User: The target, a PTS EIIA type-4 domain-containing protein from Enorma, ends in a lone leucine at the tip of an acidic tail.

Its sequence is: MIGLIVTGHAHFATGVTSALELLAGTLQDVAIIDYEGTQAPEELQAEISKAIEGFAEADGVLICTDILGGTPFKCAATIATGDARVRVVTGTNLALLISAYFAHTGATDADALAVQALEEARNGAVKFELAVSAGGDDDEEL

The starting minibinder is: SESARKYARARRVFQRLAEELERYLRQQGVSPELTRQIKRFFLREARRTLRVIERGLRAVEAAERRRQQ

Modelled complex:
Amino acid sequence: MIGLIVTGHAHFATGVTSALELLAGTLQDVAIIDYEGTQAPEELQAEISKAIEGFAEADGVLICTDILGGTPFKCAATIATGDARVRVVTGTNLALLISAYFAHTGATDADALAVQALEEARNGAVKFELAVSAGGDDDEEL
Amino acid sequence: SESARKYARARRVFQRLAEELERYLRQQGVSPELTRQIKRFFLREARRTLRVIERGLRAVEAAERRRQQ
Repeated sequence: MIGLIVTGHAHFATGVTSALELLAGTLQDVAIIDYEGTQAPEELQAEISKAIEGFAEADGVLICTDILGGTPFKCAATIATGDARVRVVTGTNLALLISAYFAHTGATDADALAVQALEEARNGAVKFELAVSAGGDDDEEL
Repeated sequence: SESARKYARARRVFQRLAEELERYLRQQGVSPELTRQIKRFFLREARRTLRVIERGLRAVEAAERRRQQ
């Protein structure tokens, strides 16, 4: 099992996980930490470290951050330099979290989970386009 | 199983979204052909997302079987 931490600026973490909750229901083994800009960076880092302590029995922890180089990322990256079971990703979107969340309780390698989740983050960001060739009737149902 | 319930929930959400999308487009006067094209785009992406979910849940089930052996 890999513990998940979602952290970002303002209400990014609560916002994106609220959309995930619509799809998944109540989230298990996910810590959600907003950085609203009133905390000192050291305070945010302590909040993240405390969430990691809540995953003491996990095989690892994946920290999902928003802006590369932002305070959540800097805190997460600092922690990861001192903890080999921690991995950090940036540019978190809903597709990333769908991939990570539905796999995390069966995963044992935080690095492999991170790489997979990043791949799906890129694949799940699509531009709306109309198909020029029509499919069959089976294309109208799941 | 828990994985089957999680998958079924996700599938129901996408099914509901497909129905709402089609209803909304018809209410807005979008042609049947264009409505079908937009729905096809949505269903393609929904199916891809459901495959990601299913792959994750299969890995969870495999891990559960290993722990019970």

How do they meet?

Expert: The binder's first helix touches target Leu23 and that terminal Leu142. Its second runs along the target's Ile98, Phe102, Glu120 and the loop around Phe128, and also holds the tail. Every structure and effect on binding here comes from a model's predictions, with nothing measured.

User: What does K6W+Q37V do?

Expert: Binder Lys6 and Gln37 only graze target Phe102 and Leu130, respectively. The edited design is less likely to bind, by the model. No reliable pose emerges, so contacts cannot explain why, and the start remains the working design.

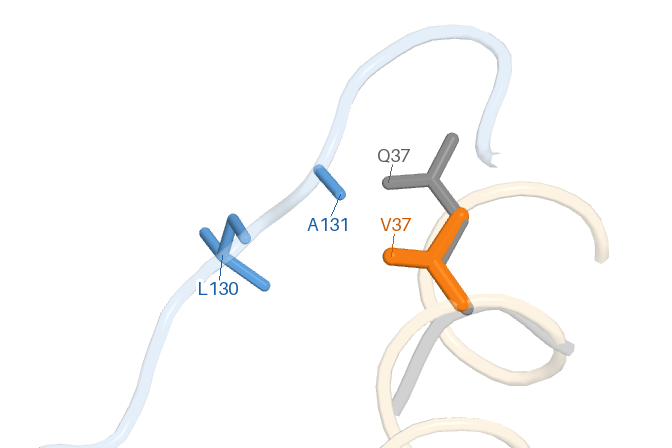
Q37V beside target Leu130 and Ala131, with the old side chain gray, the new one orange and target residues blue. Only one of the repeated predictions is pictured each time, with dashes for its possible hydrogen bonds; a bond that most other predictions lack is treated as absent in the text.

User: And R9Y+V13A?

Expert: Binder Arg9 rests on target Gly25, and Val13 on target Leu23. The model finds this design more likely to bind, and it becomes the working design. Tyr9 spreads across target Leu23, Ala24 and Gly25, while Ala13 keeps its contact. The ring probably covers these nonpolar residues better, though neither edit is tested alone.

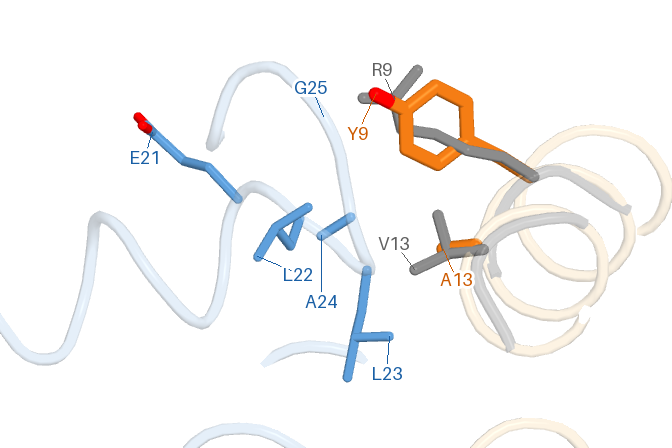
R9Y+V13A beside target Glu21 through Gly25.

User: What about F14V+R47Y?

Expert: Binder Phe14 lies against target Leu23, while Arg47 touches target Leu142 and hydrogen-bonds to the tail's backbone at Asp138 and Glu141. Predicted binding becomes far less likely. Val14 meets target Leu142 instead of Leu23, and Tyr47 bonds to the backbone of target Glu140. Losing both the aromatic packing and a positive charge beside the acidic tail may be responsible.

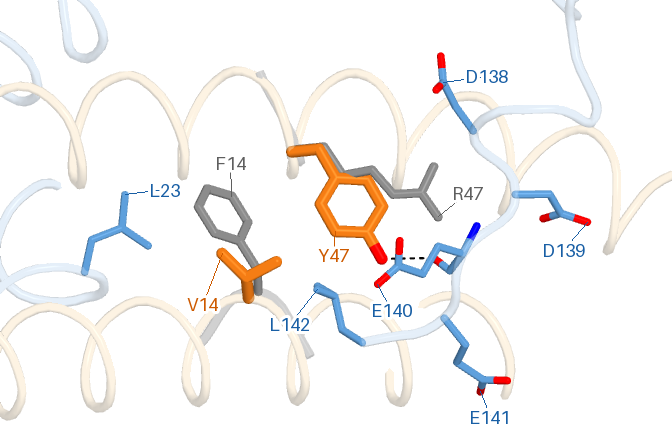
F14V+R47Y with target Leu23 and Asp138 through Leu142.

User: How does K6M+L34D fare?

Expert: Binder Lys6 brushes target Gln28 and Phe102, and Leu34 sits against target Leu130. By the model, this pair is less likely to bind. Met6 settles on Phe102, but Asp34 hardly reaches Leu130, plausibly because a short, charged side chain is a poor partner for leucine.

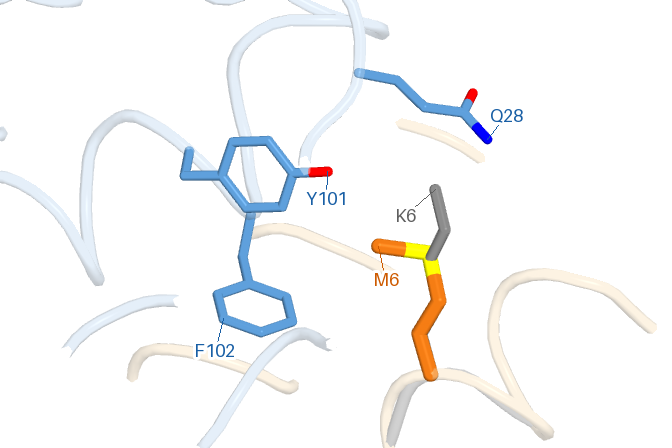
K6M near target Gln28, Tyr101 and Phe102.

User: And L43E+R48F?

Expert: Binder Leu43 lines the target's tail from Asp139 to Leu142. Arg48 forms a salt bridge with target Glu120 and bonds to the backbone of target Asn123. The design comes out less likely to bind in the model. Glu43 keeps only Leu142, and Phe48 touches Asn123 with neither polar interaction. The acidic tail may repel glutamate, and the lost positive charge may also count.

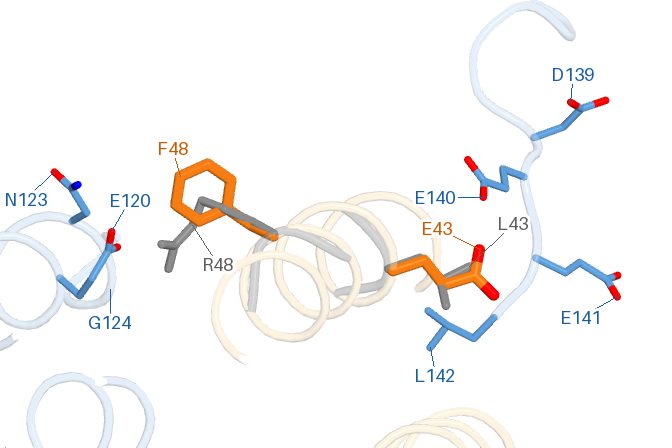
L43E+R48F with target Glu120, Asn123 and Asp139 through Leu142.

User: What happens with K6R+T49F?

Expert: Binder Lys6 skims target Gln28 and Phe102, while Thr49 contacts target Ile98. Binding is predicted to be more likely, so both edits join the working design. Phe49 reaches target Ala95 and Gly124 as well as Ile98, whereas Arg6 only grazes target Tyr101 and Phe102. The ring seems to fill a nonpolar hollow, although its contribution is not isolated.

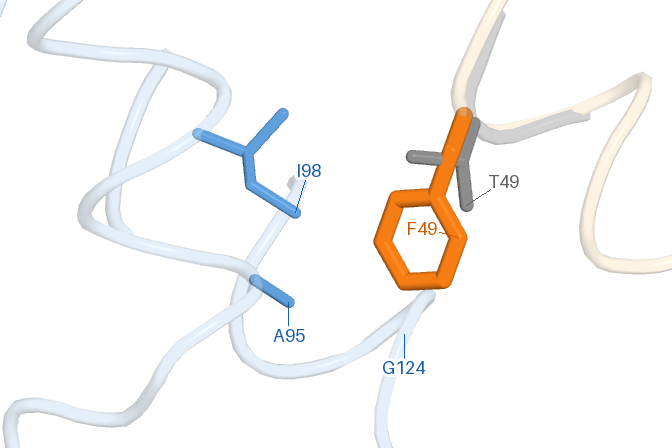
T49F among target Ala95, Ile98 and Gly124.

User: What about Y9V+L50W?

Expert: Binder Tyr9 covers target Leu23 through Gly25, and Leu50 meets target Leu142. The model makes this design far less likely to bind and cannot place it reliably. Valine may cover too little, or tryptophan may crowd the terminal leucine.

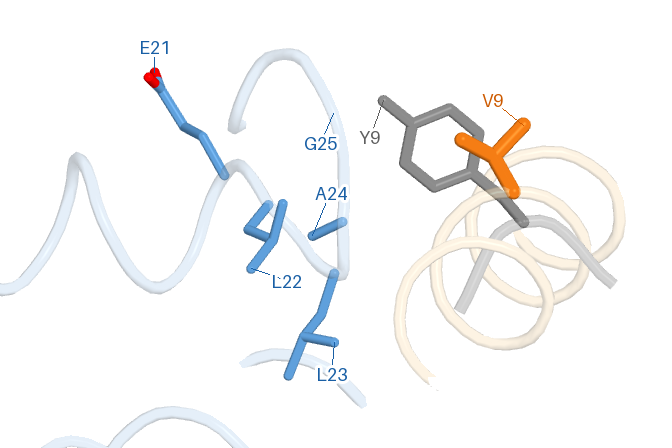
Y9V overlaid on the working design's pose, beside target Glu21 through Gly25.

User: And R44N+L50F?

Expert: Binder Arg44 has no consistent partner, while Leu50 touches target Leu142. This design is far less likely to bind, by the model, and its pose is uncertain. Both aromatic replacements for Leu50 accompany large setbacks, suggesting limited room, though removing Arg44's charge could matter too.

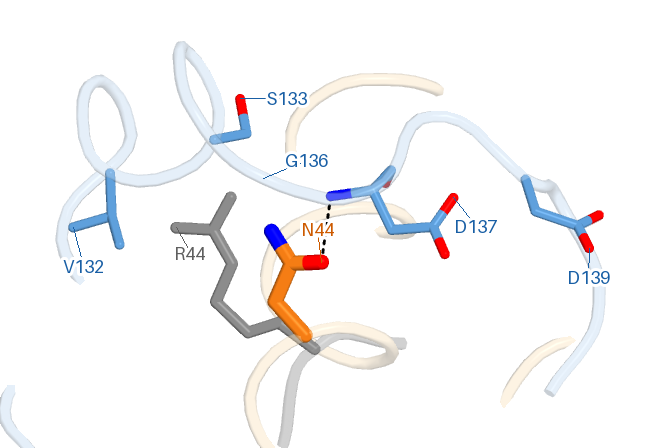
R44N near target Ser133, Asp137 and Asp139.

User: How does Q37L+A59I fare?

Expert: Binder Gln37 just reaches target Leu130, as Ala59 does target Gly106. The pair is more likely to bind in the model and enters the working design. Ile59 now rests against Gly106, and binder Val60 regains a contact with target Ala103. Leu37 only brushes target Leu130 and Ala131. Added nonpolar bulk may seat the helix better, but either edit could contribute.

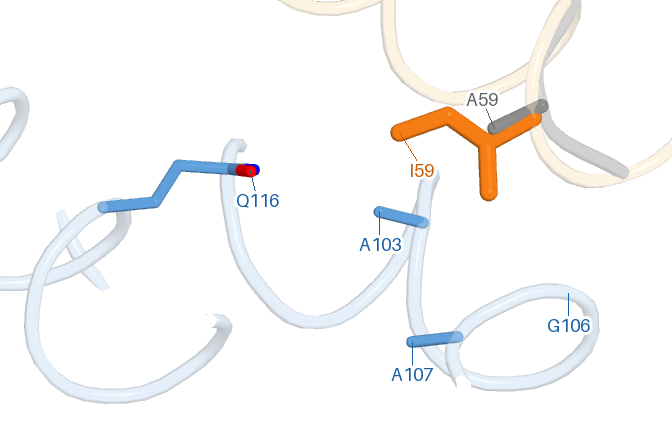
A59I near target Ala103, Gly106, Ala107 and Gln116.

User: What does R6I+R16L do?

Expert: Binder Arg6 lightly touches target Tyr101 and Phe102, and Arg16 makes no lasting contact. Modelled binding is far less likely. Ile6 lies on Phe102, binder Leu57 loses that same partner, and Leu16 stays unengaged. These shifts hardly explain so large a drop; removing positive charges opposite an acidic target might.

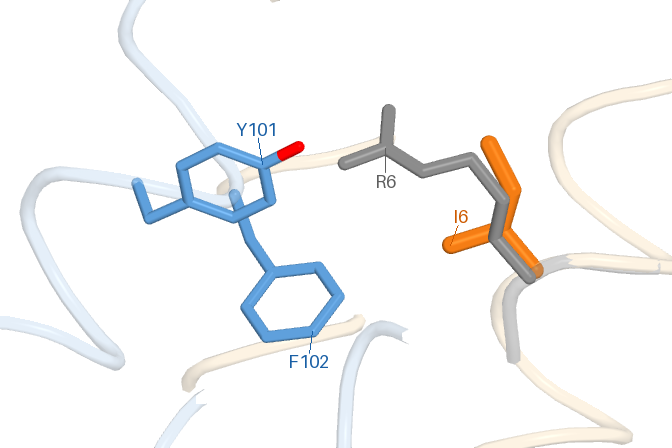
R6I beside target Tyr101 and Phe102.

User: And R48L+I53L?

Expert: Binder Arg48 pairs with target Glu120 and touches Asn123 nearby, while Ile53 spans target Ile98 and Phe102. The prediction is a design far less likely to bind, with no dependable pose. The lost charge or altered branching against the hydrophobic patch could be the cause.

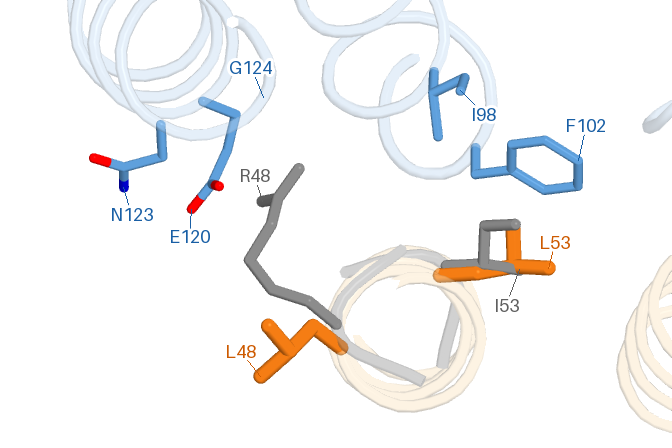
R48L+I53L overlaid on the working design's pose, with target Ile98, Phe102, Glu120 and Asn123.

User: What about F49L+V60L?

Expert: Binder Phe49 contacts target Ala95, Ile98 and Gly124, and Val60 contacts target Ala103. The model judges binding less likely. Leu49 retains only Ile98, and Leu60 shifts to target Thr105 and Gly106. Like threonine earlier, leucine appears to underfill the space the ring occupies, though the shift at position 60 may also cost something.

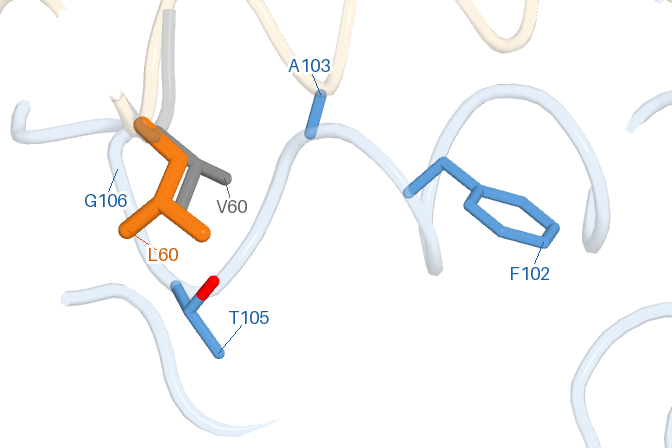
V60L near target Phe102, Ala103, Thr105 and Gly106.

User: What happens with R40Q+R48K?

Expert: Binder Arg40 grazes target Ser133, and Arg48 engages target Glu120 and Asn123. This design is about as likely to bind, by the model, so the working design stands. Gln40 meets target Asp138, while Lys48 loses the salt bridge and only skims target Asn123 and Val126. Given the setbacks involving phenylalanine and leucine here, positive charge may matter more than that particular bridge.

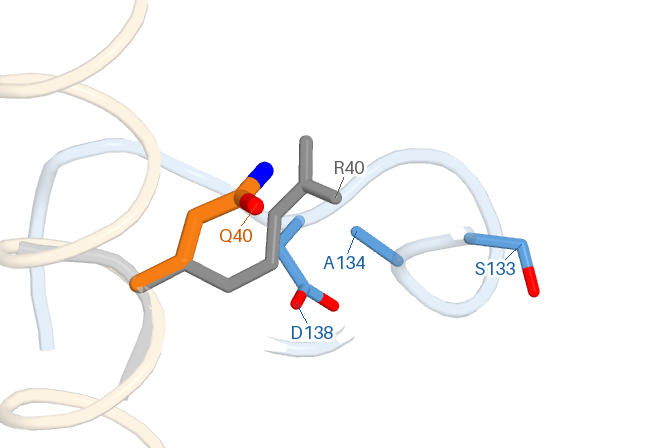
R40Q near target Ser133, Ala134 and Asp138.

User: And R40N+V52S?

Expert: Binder Arg40 makes slight contact with target Ser133, and Val52 sits against target Ser99 and Glu120. Binding becomes far less likely in the prediction. Asn40 hydrogen-bonds to target Asp138, but Ser52 loses Ser99, and binder Leu43 loses target Glu141. Since glutamine seems tolerated at position 40, suspicion falls on the small, polar serine, without proof.

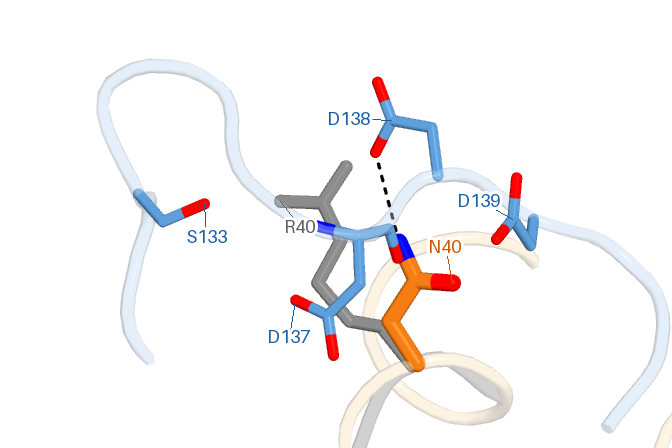
R40N near target Ser133 and Asp137 through Asp139.

User: How does Y9H+L34D fare?

Expert: Binder Tyr9 lies over target Leu23 through Gly25, and Leu34 against target Leu130. According to the model, the result is less likely to bind. His9 misses Gly25, and Asp34 again scarcely meets Leu130. Reduced packing at either site could account for it.

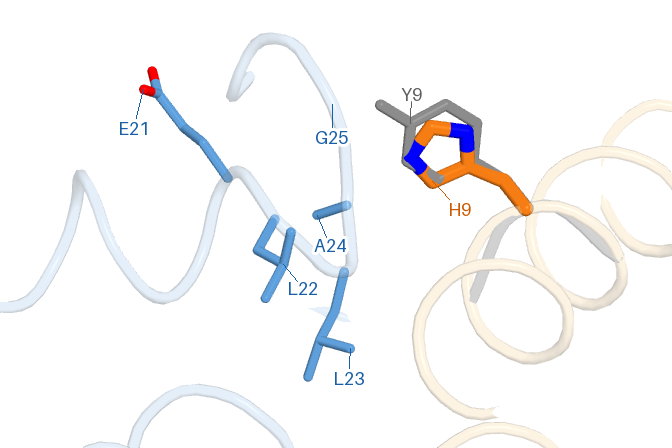
Y9H beside target Glu21 through Gly25.

User: What about F14D+I59T?

Expert: Binder Phe14 touches target Leu23, and Ile59 touches target Gly106. This design is far less likely to bind, by the model, which finds no trustworthy placement. Both edits make nonpolar contact residues polar, and aspartate would probably be costly to bury against leucine.

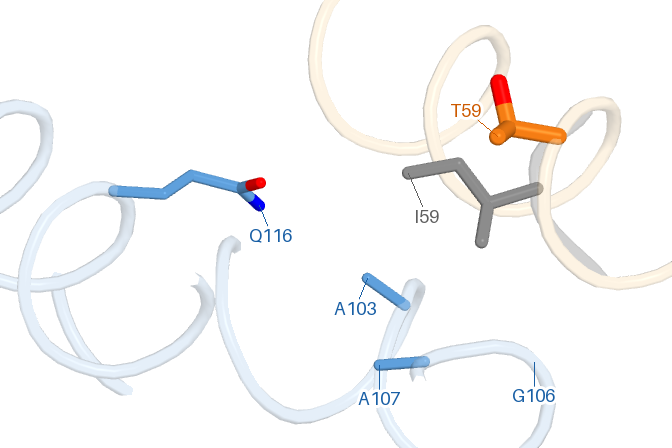
I59T overlaid on the working design's pose, near target Ala103, Gly106, Ala107 and Gln116.

User: Which design is best overall?

Expert: The working design carrying K6R+R9Y+V13A+Q37L+T49F+A59I. By the model, it is far more likely to bind than the start, and its interface is confidently predicted.

Its sequence is: SESARRYAYARRAFQRLAEELERYLRQQGVSPELTRLIKRFFLREARRFLRVIERGLRIVEAAERRRQQ

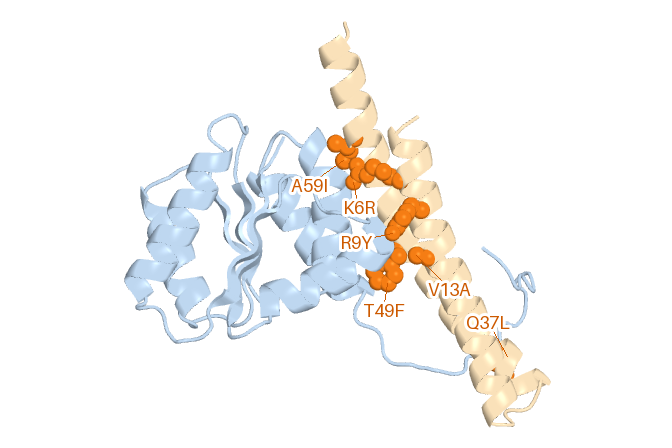
The final complex, with the target pale blue, the binder pale orange and side chains that differ from the start as orange spheres.

User: What does this target want from a binder?

Expert: The predictions favor fitted nonpolar packing flanked by positive charge, though paired edits make each position's role an inference. On the binder's first helix, they favor aromatic Tyr9 and Phe14 around target Leu23. On the second, they favor Phe49, Val52 and Ile53 along the target helix bearing Ile98 and Phe102, with nonpolar Leu34 at target Leu130 and Ile59 at target Gly106.

The target's tail appears to want binder Leu43 and Leu50 around its terminal leucine, with Arg47 bonding to its backbone. Binder Arg48 and Arg55 pair with target Glu120, and lysine seems acceptable at 48.

Among binder positions, the predictions argue against acidic residues at 14, 34 and 43, aromatic bulk at 50, smaller side chains at 9, 14, 49 and 52, and hydrophobic replacements for the positive charges at 6 and 48.